# Variants of a minibinder against shikimate kinase

The target is shikimate kinase from Gammaproteobacteria.

Target sequence: MAYRTKKPLVVLVGPMGAGKTTIGKLLAAELSYEFVDSDKEIERRSGADIPWIFDVEGEEGFRNREVAVIRDLSTESDVVLATGGGALIRQENRDHLTRNGYIVYLNTSVDQQFTRTHKDKNRPLLQGDSDPMTVLTELMKVRDPIYREVADFVVDTNKKSLRFIVKSIVNALEQSDSISAEEK

Starting binder sequence: SLEELKKILENLQDINRRLEKIFKKLKEEGKPENEEIIKEIERLLDEVYVDISKVMLTIRKIEKAQ

Structure prediction before any mutation:
Amino acid sequence: MAYRTKKPLVVLVGPMGAGKTTIGKLLAAELSYEFVDSDKEIERRSGADIPWIFDVEGEEGFRNREVAVIRDLSTESDVVLATGGGALIRQENRDHLTRNGYIVYLNTSVDQQFTRTHKDKNRPLLQGDSDPMTVLTELMKVRDPIYREVADFVVDTNKKSLRFIVKSIVNALEQSDSISAEEK
Amino acid sequence: SLEELKKILENLQDINRRLEKIFKKLKEEGKPENEEIIKEIERLLDEVYVDISKVMLTIRKIEKAQ
Repeated sequence: MAYRTKKPLVVLVGPMGAGKTTIGKLLAAELSYEFVDSDKEIERRSGADIPWIFDVEGEEGFRNREVAVIRDLSTESDVVLATGGGALIRQENRDHLTRNGYIVYLNTSVDQQFTRTHKDKNRPLLQGDSDPMTVLTELMKVRDPIYREVADFVVDTNKKSLRFIVKSIVNALEQSDSISAEEK
Repeated sequence: SLEELKKILENLQDINRRLEKIFKKLKEEGKPENEEIIKEIERLLDEVYVDISKVMLTIRKIEKAQ
């Protein structure tokens, strides 16, 4: 069954390892929406993987590419968009995504982030000599307030089944439409 | 093929229904000795849910391209 909201784009934000791709695909299937991953779109447009882009162009180069991709994707309708963990650092991205998107923050503990990412070589920010737990903790100190500021709904993903998480998001989307209809 | 994907989807949906029936029965019984089995069934339900969703998205892409 297709759903209609006042914001026709559903955006998943959250740290690396939050399950944005997995949850995003499940949610898209549930809503009869298409699924798009901004990191994959960056790679597709550049013809290179993310580690290569970081290596050659640095983080700034990656973030510039990310801004361009998010600008384009933020105009989509009937799409679930999964964003990279650092996508909301740039104000431009926050502005574009909040204008058209219903933003869901996948709140995930640092322990669960570590469990899901410690073997993933496609995460340039985790490839240094620093302890991954320390890196993830420091990233979250900066990013958590930003995620919470823009989110329309926050869902706790820790120790929850995927079915529960997706149903929680669908319920939140339905309530936002119901609240909007009752505004009068 | 599209026909093969639709048959796979039907099979996965049947597996899901059968697992959900078992899950609900064990949850209603509420026996502490079943807790580990319940967790395993919930994990399988998540795996089937993922597979169903992947197949559905693939079917939609194929139908959209036609």

Every structure here, and every verdict on whether a change helps, hurts or preserves binding, is computed rather than measured.

## E42V

E42V makes a poorer predicted binder than the starting sequence, which remains the parent. The glutamate, on the binder's second helix, rests against target loop residue S161, whereas the valine mutant cannot be placed reliably. Losing the acid may matter, as may valine's low helix propensity.

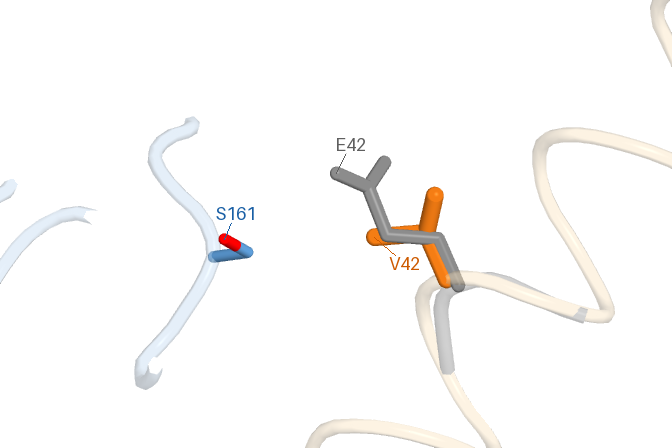
E42V overlaid on the parent's pose near target S161, with the old side chain gray, the new one orange and target residues blue. These views use one predicted model apiece and draw its polar contacts as dashes; the text goes by what most predictions agree on, which may be fewer bonds.

## L45M

With L45M, predicted binding is essentially unchanged, and the leucine is kept. It lies against target R163. Methionine could plausibly offer a similar nonpolar surface, but the mutant's position is too uncertain to confirm that.

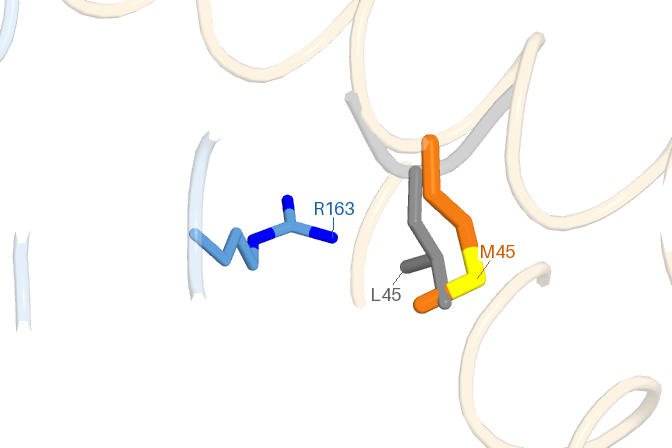
L45M beside target R163.

## D46L/K64M

The D46L/K64M mutant is a poorer predicted binder and is set aside. Binder D46 hydrogen bonds to the backbone of target L162 and R163, while K64, near the binder's C terminus, forms a salt bridge with target E34. No dependable complex emerges, but neither new side chain could make those polar interactions. Either loss could be responsible.

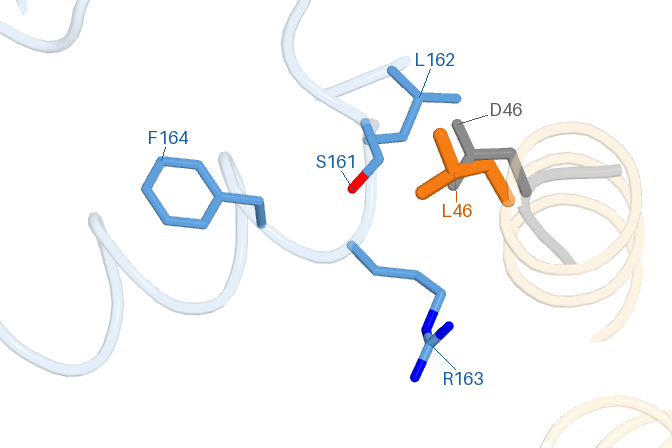
D46L overlaid on the parent's pose, with target S161, L162, R163 and F164.

## V50K/R60K

V50K/R60K also gives a poorer predicted binder. In the parent sequence, V50 contacts target L26, and R60 hydrogen bonds to the backbone of target A28 and A29. The mutant's placement is unresolved, so we can only infer that a charge beside leucine, the loss of arginine's branched hydrogen-bond donor, or both are costly.

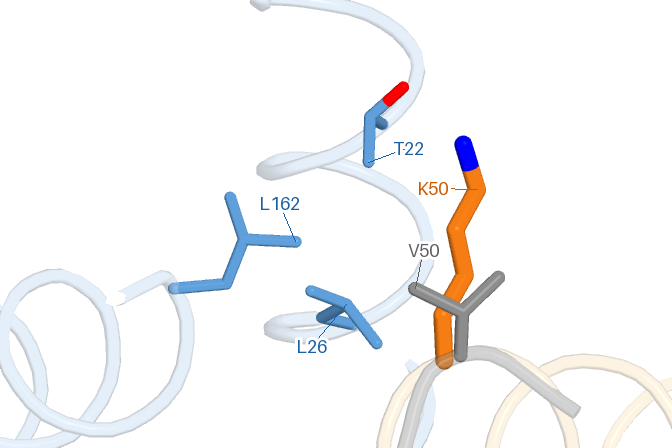
V50K overlaid on the parent's pose, with target T22, L26 and L162.

## S53R/R60P

Combining S53R with R60P yields a poorer predicted binder, so neither is retained. The binder's small S53 sits against target L26, where arginine may be too bulky. Proline cannot reproduce binder R60's hydrogen bonds and tends to break helices. Without a trustworthy model of the complex, both explanations stay open.

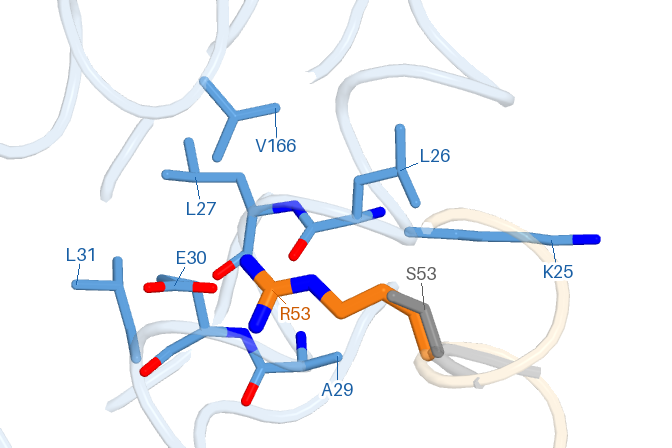
S53R overlaid on the parent's pose, with target residues including K25, L26, A29 and E30.

## L45A

L45A is neither a better nor a poorer predicted binder, and the parent sequence stands. Alanine removes most of the side chain that meets target R163. The mutant has no well-defined placement, but the result suggests that this contact contributes little in the starting background.

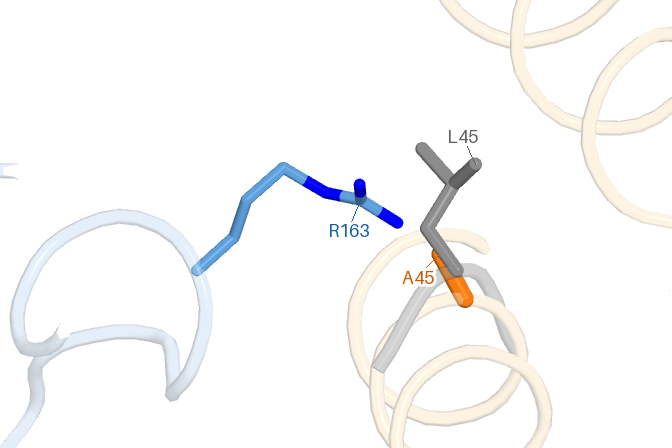
L45A beside target R163.

## E42D

E42D produces a far better predicted binder and becomes the parent sequence. Where glutamate simply leaned on target S161, aspartate forms a salt bridge and a backbone hydrogen bond with target R163. The charge is the same and the side chain is one methylene shorter, so the gain probably comes from geometry, with the carboxylate now held where the arginine can meet it.

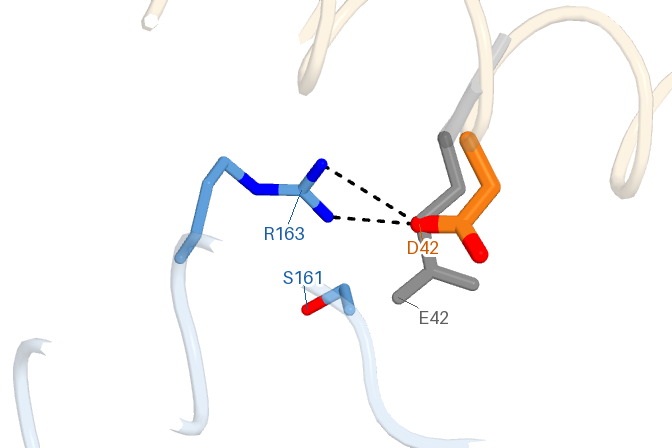
E42D with target S161 and R163.

## L57W/R60L

Against the new parent sequence, L57W/R60L is a far poorer predicted binder. Binder L57 contacts target A29, whereas tryptophan spreads across target K25, A28, E34 and F35 and hydrogen bonds to the K25 backbone. Meanwhile, binder R60's hydrogen bond to the target A29 backbone and its contact with target S32 vanish, and leucine finds no lasting partner. Binder V50 also loses target L26. The tryptophan's wider reach apparently fails to offset these losses, and might itself displace the helix.

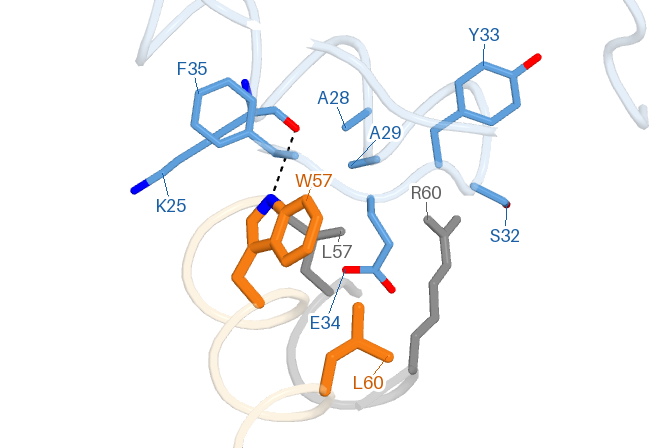
L57W/R60L with target residues including K25, A28, A29, S32, E34 and F35.

## L45K/Y49I

L45K/Y49I is likewise a much poorer predicted binder and is dropped. In the parent sequence, Y49 lies among target L26, L162, R163 and V166 and hydrogen bonds to target E30, bridging two helices. Isoleucine lacks both the ring and the hydroxyl, and lysine at binder position 45 would bring positive charge near target R163. Either could explain why the mutant finds no convincing fit.

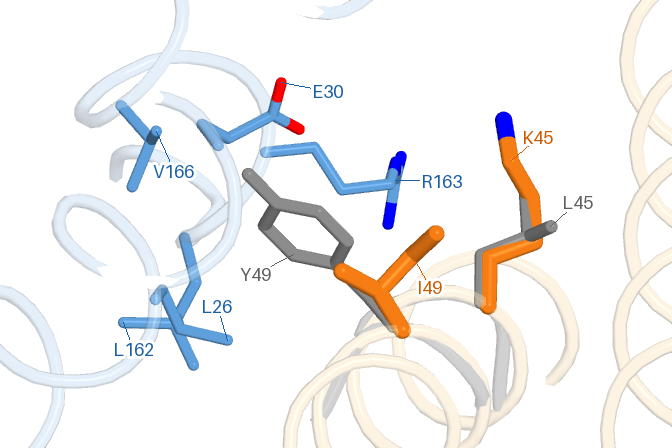
L45K/Y49I overlaid on the parent's pose, with target L26, E30, L162, R163 and V166.

## M56K

M56K gives a comparable predicted binder, leaving the parent sequence as it is. The methionine only grazes target A29, and the lysine makes no persistent contact, as one might expect at the rim of an interface.

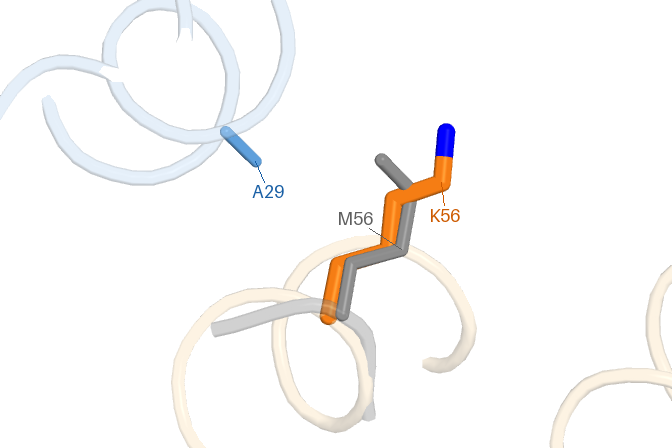
M56K near target A29.

## L45M/L57P

A far poorer predicted binder results from L45M/L57P. The parent's L45 and L57 meet target R163 and A29, respectively, while the mutant cannot be positioned with confidence. Proline disrupting the second helix is the likelier cause, although L45M was tolerated alone only in the starting background.

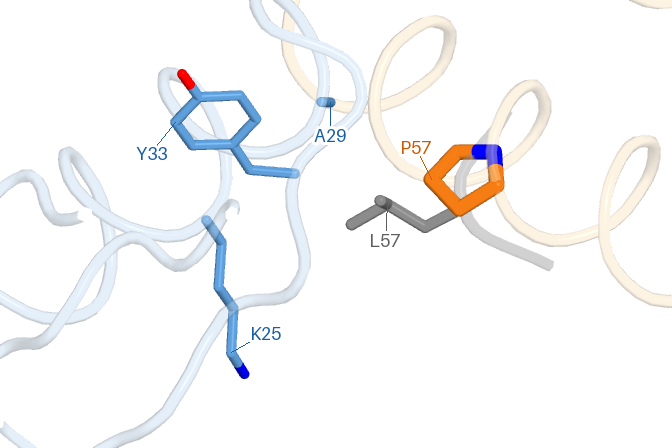
L57P with target K25, A29 and Y33.

## Y49E

On its own, Y49E makes a far poorer predicted binder, so the tyrosine stays. There is no reliable bound structure, but glutamate would put a charge among target L26, L162 and V166 and replace the hydrogen bond to target E30 with a likely repulsion.

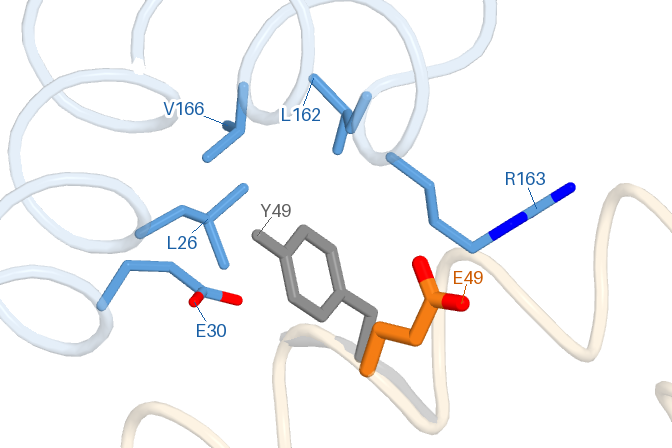
Y49E overlaid on the parent's pose, with target L26, E30, L162, R163 and V166.

## D42S/Y49F

The D42S/Y49F mutant is a much poorer predicted binder and is not kept. Serine cannot form the salt bridge to target R163, and phenylalanine keeps the ring but lacks the hydroxyl that reaches target E30. The binding mode is uncertain, and with both interactions removed together, we cannot tell what the hydroxyl alone is worth.

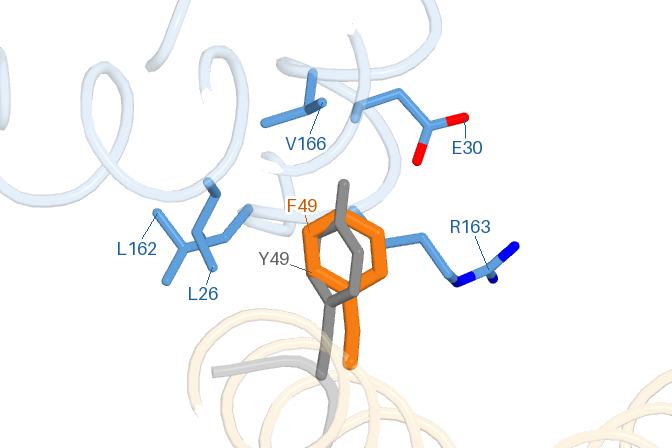
Y49F with target L26, E30, L162, R163 and V166.

## S53A/M56K

S53A/M56K is a better predicted binder, and both changes enter the parent sequence. Alanine contacts target L26 just as serine did, while the lysine now rests against target A29, which methionine only brushed. Because M56K alone made little difference to the same parent, the gain probably comes from S53A or from the pairing. Alanine suits a leucine neighbour and favors a helix more than serine does.

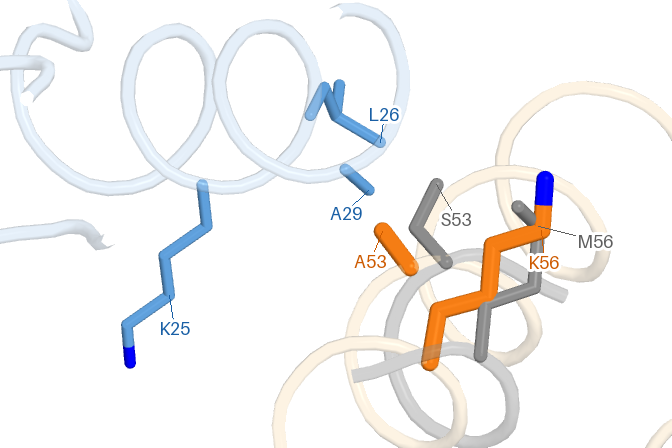
S53A/M56K with target K25, L26 and A29.

## K54D/R60H

K54D/R60H gives a better predicted binder again and is carried forward. Binder K54 has no stable partner, and aspartate makes only glancing contact with target K25. In this parent, R60 hydrogen bonds to the target S32 backbone, lies against target S32 and Y33, and forms a salt bridge with target E34; histidine merely skims those residues. The contacts do not explain the gain. Attraction between binder D54 and target K25 is possible, but neither change is tested alone.

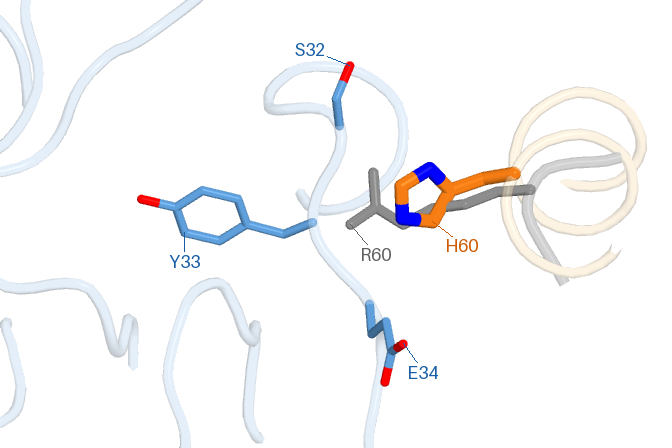
R60H with target S32, Y33 and E34.

## D42Q

D42Q turns the parent sequence into a far poorer predicted binder, so aspartate is retained. Glutamine is longer and neutral, unable to keep the salt bridge with target R163, and the mutant has no clear docking position. This fits a preference for a short acid here.

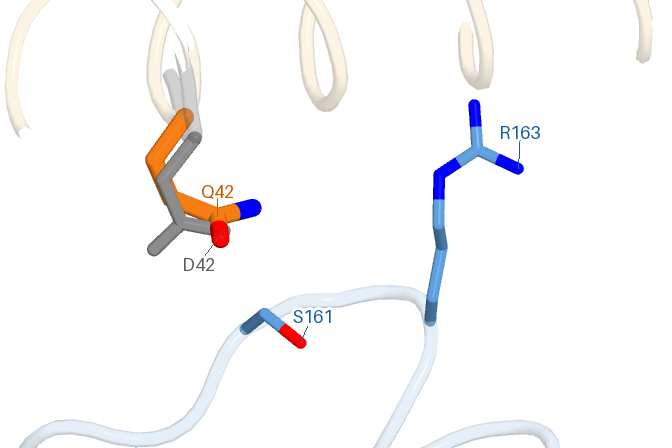
D42Q with target S161 and R163.

## E42D/S53A/K54D/M56K/R60H

The best design overall carries these five changes. It is a far better predicted binder than the starting sequence, and its interface is modelled with confidence.

Final binder sequence: SLEELKKILENLQDINRRLEKIFKKLKEEGKPENEEIIKEIDRLLDEVYVDIADVKLTIHKIEKAQ

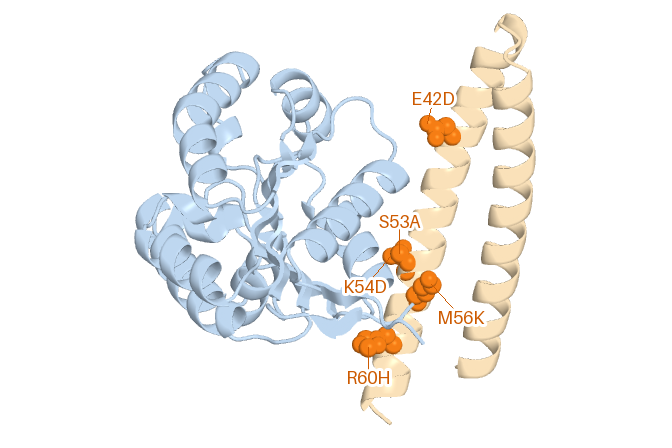
The whole final complex, with the target pale blue, the binder pale orange and side chains that differ from the start as orange spheres.

The predictions favor a binder helix that spans the target's S161–V166 and K25–E34 segments. The clearest preferences are aspartate at binder position 42, paired with target R163, and tyrosine at 49, with its ring in the hydrophobic patch and its hydroxyl on target E30. Binder D46 adds hydrogen bonds to the target backbone and another salt bridge to R163, while binder K64 pairs with target E34, though these two positions are only tested together.

In between, the models favor compact nonpolar side chains at binder positions 50 and 53 against target L26, and leucine at 57 against target K25, A28 and A29. Binder positions 45 and 56 tolerate the single changes tried, and 60 need not be arginine, at least alongside D54. The predictions argue against longer or uncharged residues at binder position 42 and an acid at 49. Less directly, the double mutants warn against long basic side chains at 50 or 53 and proline within the binding helix.